Student: The target is an Asp23/Gls24 family envelope stress response protein from Oscillospiraceae.

Target sequence: MIKIKNHLGTIGISTGYLRQLISNTAENCFGVAGLNVYGAKQGVNAMLKRQNTTKGVIISQDGDELVVDLHITVTYGVNVGAIVDSIIHKVNYVLTNEAGITVKSVNVYVDEMTD

Starting minibinder sequence: DNPYDEGYATVTVYYYPDGDEKKEPKSVTFTAPAFDFKLIMERAEEVVEEIKKEEGPNQKFVVIIKANN

Predicted complex (target, then binder):
């Protein structure tokens, strides 16, 4: 449970909710094909809507600051540096500007490349 | 498709009468699109203001946001 304070009082945000929010944000970045898309594109899993493994959204706190570690899959032939920068910028924006969460860092690891 | 299955959050607004955290809190629960955090907070604020109007201004609030899964 991540806790923040604002004008409403104490806001408790479940880690599960934050993982979904961050995962959705990263998947919507242009050029990101790979979080859960490779398995879904191969067929049956897209129709069954199973709990796809996100490619590792790890959330931790350093005091009042959030640390986000992202493990992604990208497609061959994309500009990996540009994709990583876009993810970092958009995740920071959603967390700070929309959620009001203080973010220490967003770290992106490209674990895998896929066709 | 079921709008509460995925992509929705469950939001519970707890309030402690007179700010007394030793008492059992009351609560109001609603659902909202999970990926629209601004909307979630806006609706939570509406709920908080309605509780203040009905129960008085001396409440302590805790808002809990959870995924529906």
């Amino acid at each position: 449970m991540i806790k923040i304070k604002n004008h409403l009082g104490t806001i408790g945000i479940s880690t599960g909710y934050l993982r979904q929010l961050i995962s959705n944000t990263a998947e919507n970045c242009f050029g990101v094909a790979g979080l859960n898309v490779y398995g879904a594109k191969q067929g049956v899993n897209a129709m069954l809507k199973r709990q796809n493994t996100t490619k590792g959204v790890i959330i931790s706190q350093d005091g009042d600051e959030l640390v986000v570690d992202l493990h992604i899959t990208v497609t061959y032939g994309v500009n990996v540096g540009a994709i990583v920068d876009s993810i970092i910028h958009k995740v920071n924006y959603v967390l700070t500007n929309e959620a009001g969460i203080t973010v220490k860092s967003v770290n992106v690891y490209v674990d895998e490349m896929t066709d | 498709d079921n709008p509460y299955d995925e992509g929705y959050a469950t939001v519970t607004v707890y309030y402690y009468p007179d700010g007394d955290e030793k008492k059992e809190p009351k609560s109001v629960t609603f659902t909202a699109p999970a990926f629209d955090f601004k909307l979630i907070m806006e609706r939570a604020e509406e709920v908080v203001e309605e509780i203040k109007k009905e129960e008085g201004p001396n409440q302590k609030f805790v808002v809990i946001i959870k995924a529906n899964n």

Tutor: All structures and mutation effects here are computed predictions rather than measurements.

Student: True or false: with Glu6Gln + Val63Met, the binder no longer binds as well as the starting design.

Tutor: True, it is predicted to bind less well, so the start remains our working design. In binder strand 3, Met63 keeps valine's backbone hydrogen bonds to target Thr10 and Gly12 and its packing against Ile11. Loop residue 6, previously without a steady contact, now grazes target Asn24. Binder Ala34 and Val62 lose their packing on target Tyr17 and Thr10, respectively, so the longer methionine may disturb the fit.

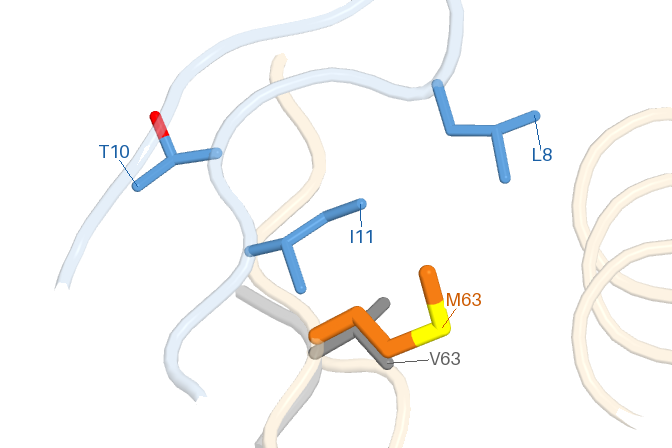
Val63Met is shown near target Leu8, Thr10 and Ile11, with the old side chain gray, the new one orange and target residues blue. Each close-up shows one of several predicted models, with close polar atoms joined by dashes; a bond that most other predictions lack is treated as absent in the text.

Student: Is Ala34Val + Phe35Asn + Lys66Val enhancing, neutral or detrimental for affinity?

Tutor: Neutral, by prediction, so these are not kept. In the binder's loop, Val34 retains the backbone hydrogen bond and packing with target Tyr17 and also reaches Gln20, while Asn35 rests against target Asn24 as phenylalanine does. Binder position 66 stays marginal. Even a new hydrogen bond from binder Asn69 to target Gln20 brings no net benefit.

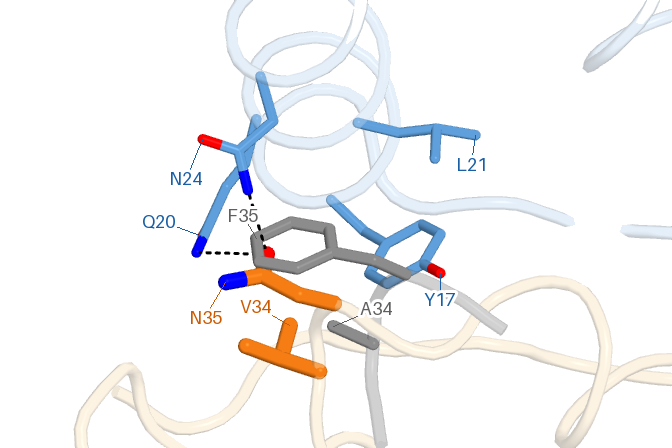
Ala34Val + Phe35Asn is shown with target Tyr17, Gln20, Leu21 and Asn24.

Student: Could Phe37Glu + Ala67Phe give the binder a tighter hold?

Tutor: No, the predicted hold is far looser. In the working design, Phe37 of helix 1 nestles among target Ile13, Tyr17, Glu98 and Ala99, and binder Ala67 lies against Tyr17. The variant cannot be placed reliably, so its contacts are unknown. A carboxylate in a largely nonpolar pocket beside target Glu98 is plausibly costly, though the bulky Phe67 could also interfere.

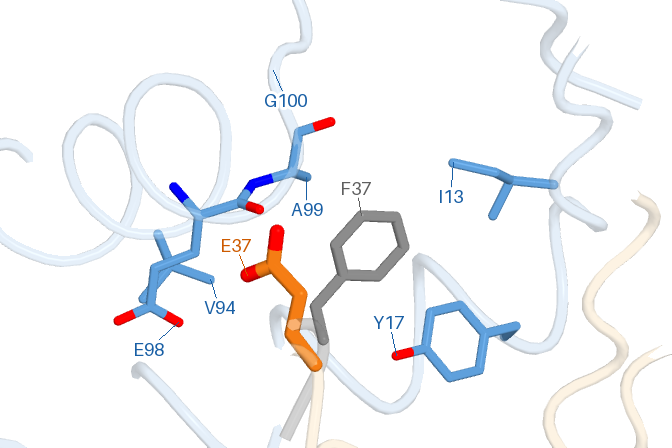
Phe37Glu is overlaid on the earlier design's pose, among target Ile13, Tyr17, Glu98 and Ala99.

Student: In which direction does Glu45Ile + Lys66Thr shift affinity?

Tutor: Downward; predicted affinity drops. Glu45, in binder helix 1, hydrogen-bonds to target His7 and leans on Leu8. Isoleucine preserves the Leu8 contact but has no polar group for His7, which may explain the decline. Thr66 remains peripheral like the lysine, while binder Ala34 and Phe37 lose packing with target Tyr17 and Ile13, respectively.

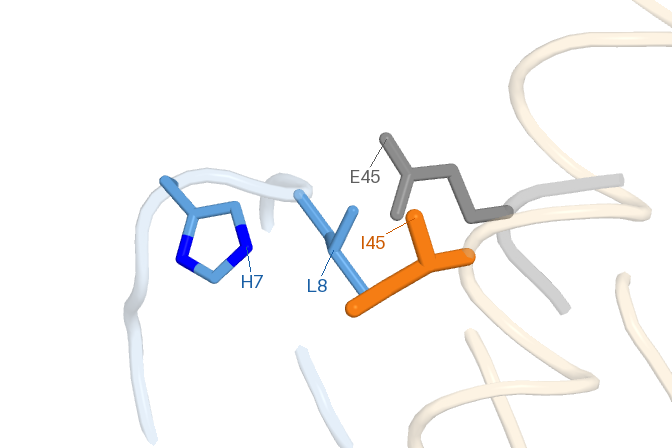
Glu45Ile is shown beside target His7 and Leu8.

Student: Does the Ala44Val + Ile64Glu design enhance binding?

Tutor: No, it reduces predicted binding. Binder helix position 44 only brushes target Leu8 with either side chain. In strand 3, Ile64 covers target Gly12, whereas Glu64 meets target Met1 instead. Glutamate favors strands less than isoleucine does, a possible cost, but the two mutations cannot be separated.

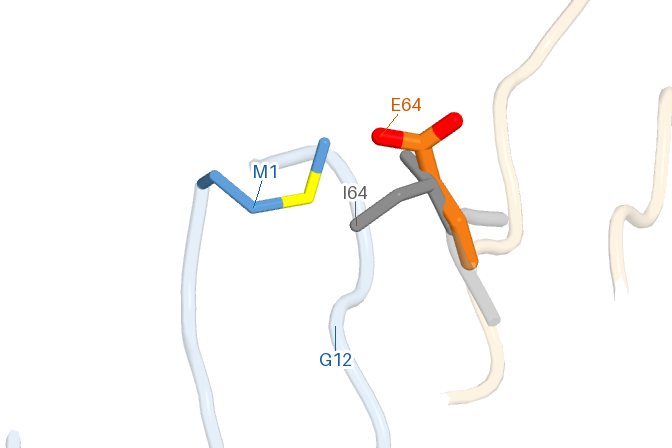
Ile64Glu is shown with target Met1 and Gly12.

Student: True or false: with Tyr8Gly + Lys66Glu, the binder no longer binds as well as the working design.

Tutor: False; it is predicted to bind better, and both mutations join the working design. Lys66 only skims target Met1, Ser14 and Tyr17, whereas Glu66 settles against Ser14. In binder strand 1, Tyr8 has no lasting contact and Gly8 just reaches target Gln20. Binder Phe37 gains a backbone hydrogen bond to target Tyr17, and binder Ala67 meets target Gly16. Either mutation might allow this closer seating.

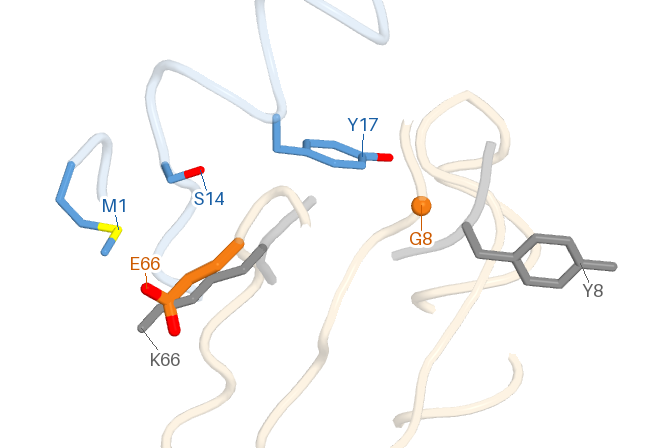
Tyr8Gly + Lys66Glu is shown with target Met1, Ser14 and Tyr17.

Student: How would you classify Phe35Glu + Val63Ile: enhancing, neutral or detrimental?

Tutor: Neutral for computed affinity, so the working design stands. Glu35 keeps the loop's contact with target Asn24. Ile63 preserves the strand pairing and extends its packing from target Ile11 to Leu8. That gain may be offset elsewhere: binder Phe37 and Ala67 lose backbone hydrogen bonds to target Tyr17 and Ser14, and binder Val62 leaves target Thr10.

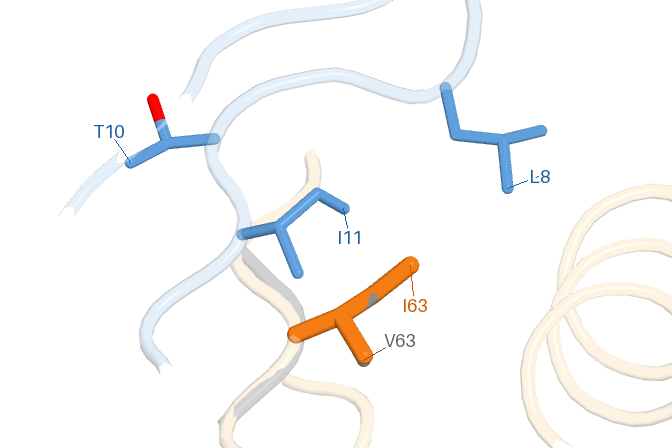
Val63Ile is shown near target Leu8, Thr10 and Ile11.

Student: Could Asp1Ser + Gly7Asn + Val63Ile tighten the hold?

Tutor: Yes, a tighter hold is predicted, and all three are carried forward. Ile63 again reaches target Leu8 with its extra carbon, and the same backbone bonds disappear elsewhere. Binder Ser1 picks up a faint contact with target Lys55, while Asn7 loses glycine's faint one with target Gln20. Since Val63Ile also appears in the preceding neutral design, its packing alone does not explain the gain.

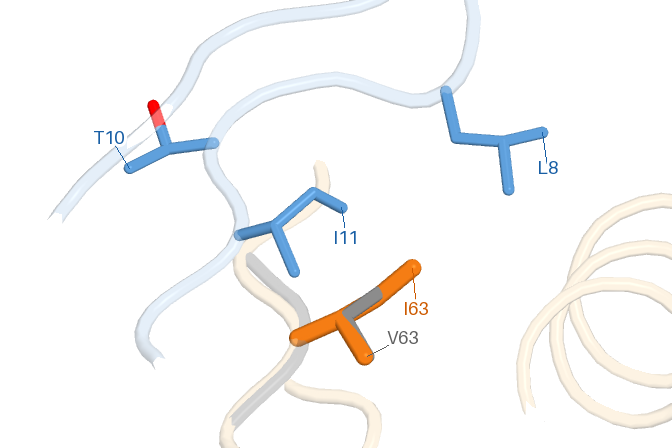
Val63Ile is drawn with target Leu8, Thr10 and Ile11.

Student: Which way does Ala9Ile + Ile64Thr move affinity?

Tutor: Downward; affinity is expected to fall. In binder strand 1, Ile9 lies against target Tyr17 as alanine does, but binder Ala34 loses its packing on that ring, perhaps through crowding. Binder Ile64 now only grazes target Met1 and Gly12, and threonine retains just the light Gly12 contact.

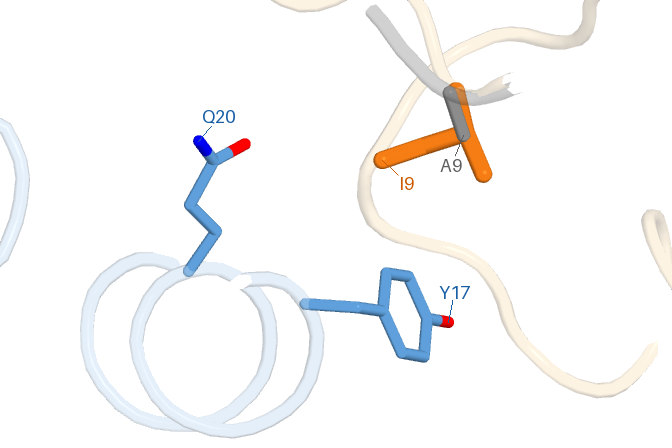
Ala9Ile is shown beside target Tyr17 and Gln20.

Student: Does Ile40Lys + Glu66Lys improve binding?

Tutor: No, it greatly reduces predicted binding. Lys40, in binder helix 1, keeps isoleucine's packing against target Tyr17 and adds a hydrogen bond to it. Yet binder Ala9 and Ala34 both stop packing there, so a charge may disrupt the ring's nonpolar surroundings despite new contacts elsewhere. Glu66Lys changes little in contacts, but it reverses an adopted mutation and could contribute.

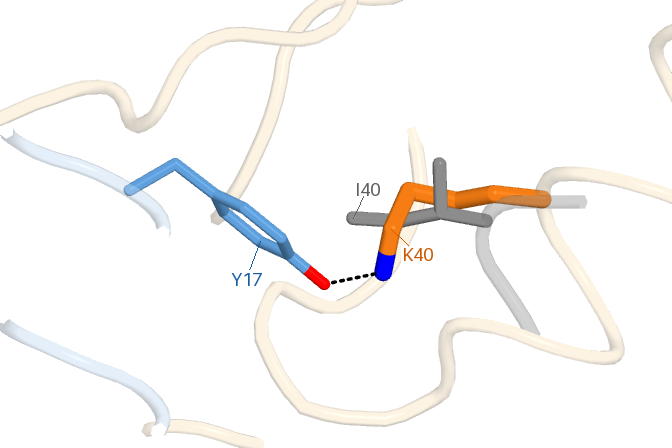
Ile40Lys is shown next to target Tyr17.

Student: True or false: with Phe37Trp + Met41Gln, the binder falls short of the working design.

Tutor: True, it is predicted to bind far less well. Phe37 by now also reaches target Leu21. Tryptophan loses that contact, keeps the rest of the pocket and hydrogen-bonds to the backbone of target Glu98. One helical turn along, Met41 rests on target Ile11, whereas polar Gln41 finds no stable partner. The new bond apparently cannot replace the lost hydrophobic packing.

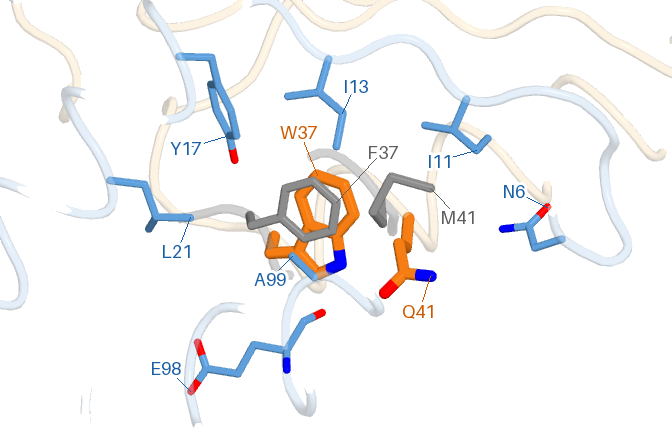
Phe37Trp + Met41Gln is shown among target Ile11, Ile13, Tyr17, Leu21 and Glu98.

Student: Is Glu45Leu + Phe61Tyr enhancing, neutral or detrimental?

Tutor: Strongly detrimental to modelled affinity. Leu45 still touches target Leu8 but gives up the His7 hydrogen bond. In strand 3, Tyr61 keeps the backbone pairing with target Thr10 and adds both pairing and packing with Leu8, while binder Ile63 loses its contact there. The losses may outweigh the gains, though the contacts do not explain so large a drop.

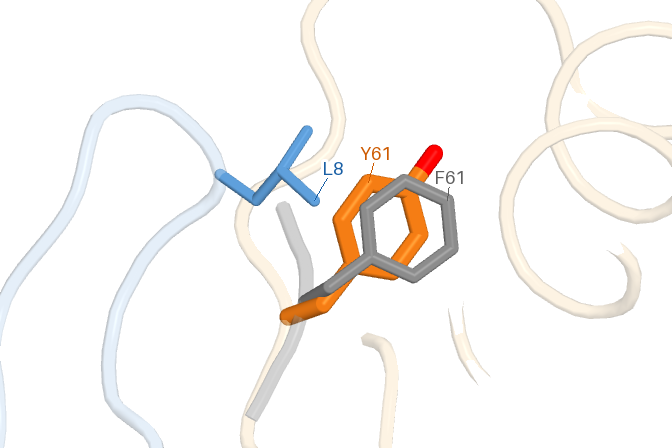
Phe61Tyr is shown beside target Leu8.

Student: Could Phe37Met + Ala67Leu give a firmer grip?

Tutor: No, the computed grip is looser. Met37 retains target Tyr17, Glu98 and Ala99 but misses Ile13 and Leu21, suggesting that a flexible chain fills the pocket less fully than a ring. Leu67 adds target Gln20 to alanine's Tyr17 contact. Meanwhile, binder Met41 and Glu45 lose their links to target Ile11 and His7.

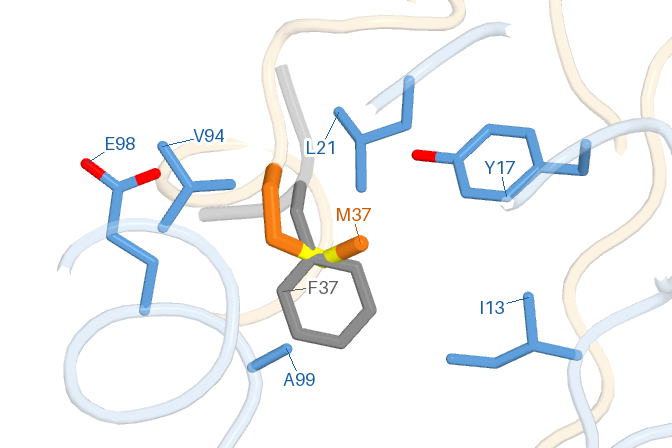
Phe37Met is shown among target Ile13, Tyr17, Leu21, Glu98 and Ala99.

Student: Predict the direction in which Phe37Tyr + Met41Phe shifts affinity.

Tutor: Sharply downward, by prediction. Tyr37 hydrogen-bonds to target Glu98 and sits against Leu21, Val94 and Glu98, abandoning Ile13, Tyr17 and Ala99. Binder position 41 trades target Ile11 for Ala99, and binder Glu45 loses its bond to target His7. Together, the larger side chains seem to displace the helix.

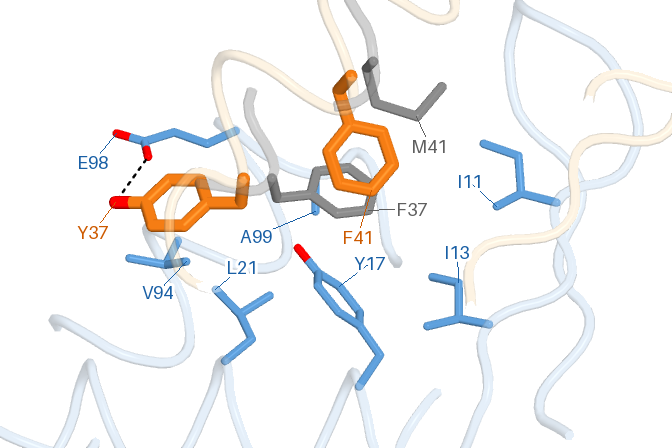
Phe37Tyr + Met41Phe is shown with target Ile11, Tyr17, Leu21, Val94, Glu98 and Ala99.

Student: Does Ala34Arg + Ile65Val strengthen binding?

Tutor: No, modelled binding weakens. Arg34 preserves the loop's contacts with target Tyr17 and adds a hydrogen bond to Gln20. Like isoleucine, Val65 in strand 3 pairs with the backbone of target Gly12 and Ser14 and touches Tyr17. Valine may fill the space less well, but the contacts offer no clear cause.

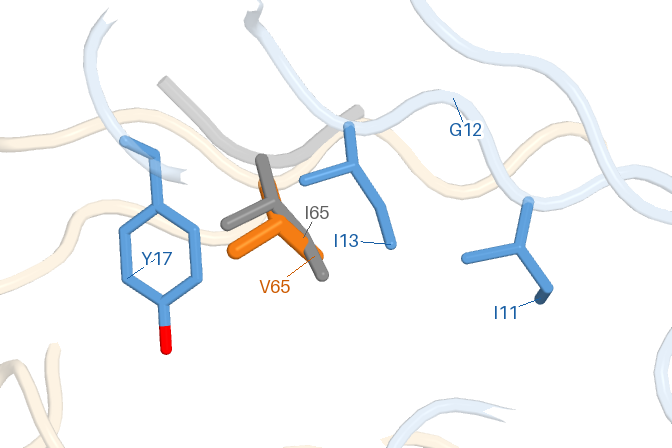
Ile65Val is shown near target Ile11, Gly12, Ile13 and Tyr17.

Student: True or false: with Glu45His + Glu66Lys, binding no longer matches that of the working design.

Tutor: True, weaker binding is predicted. His45 stays against target Leu8 but lacks glutamate's hydrogen bond to His7. Lys66 skims target Ser14 and Tyr17 as glutamate does, and Met1 too. Both mutations remove negative charge, so either that or the missing bond could matter.

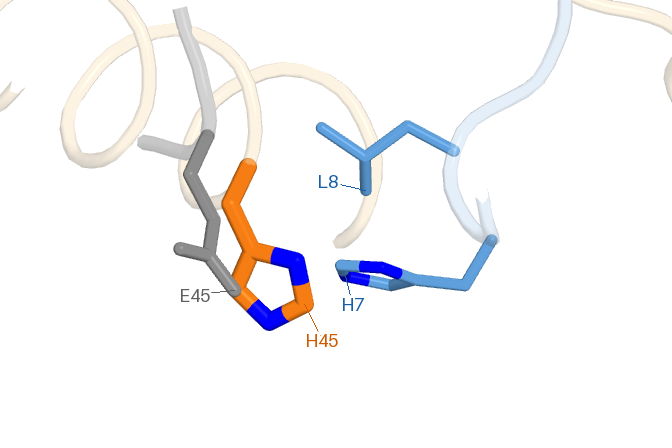
Glu45His is shown with target His7 and Leu8.

Student: Classify Tyr4Asp + Phe35Glu: enhancing, neutral or detrimental?

Tutor: Enhancing for predicted affinity, and both enter the working design. Binder loop position 4 has no persistent target contact before or after, and Glu35 lies against target Asn24 just as Phe35 does. The contacts leave the gain unexplained. Added negative charge might help, although Phe35Glu also appears in an earlier neutral design.

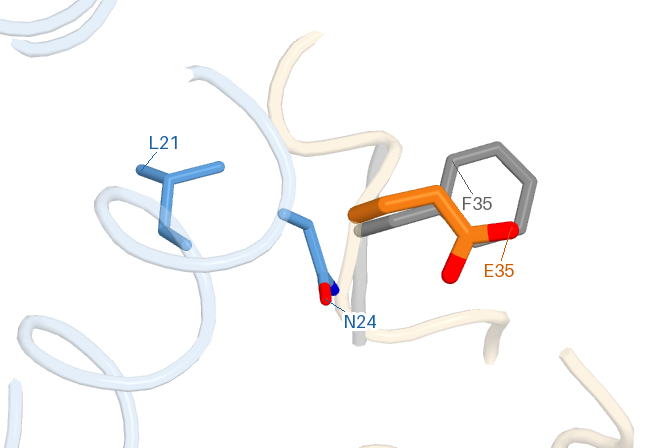
Phe35Glu is shown near target Leu21 and Asn24.

Student: Which design is best overall?

Tutor: This latest one, which is predicted to bind far better than the start. It carries Asp1Ser + Tyr4Asp + Gly7Asn + Tyr8Gly + Phe35Glu + Val63Ile + Lys66Glu.

Final sequence: SNPDDENGATVTVYYYPDGDEKKEPKSVTFTAPAEDFKLIMERAEEVVEEIKKEEGPNQKFVIIIEANN

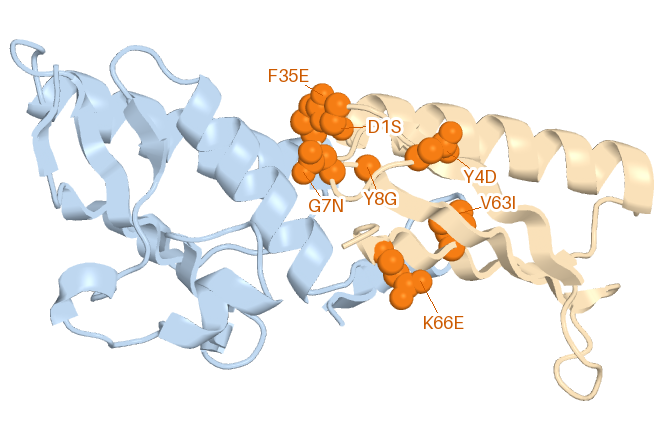
The whole final complex is shown with the target pale blue, the binder pale orange and side chains that differ from the start as orange spheres.

Student: What does this target want from a binder?

Tutor: The predictions favor a strand that pairs through binder positions 61, 63 and 65 with the backbone of target Thr10, Gly12 and Ser14, with phenylalanine at 61 and isoleucine at 63 and 65. Beside it, they favor a helix with Phe37 in the pocket of target Ile13, Tyr17, Leu21, Glu98 and Ala99, Met41 on target Ile11, and Glu45 bonded to target His7. Target Tyr17 seems best surrounded by nonpolar binder residues: small alanines at 9, 34 and 67, and isoleucines at 40 and 65. At the edges, binder positions 35 and 66 accommodate glutamate.

Because the mutations come in groups, each preference is an inference. Still, the predictions argue against replacing binder Phe37, Met41 or Glu45, putting lysine at 40, or trading hydrophobic packing for an extra hydrogen bond.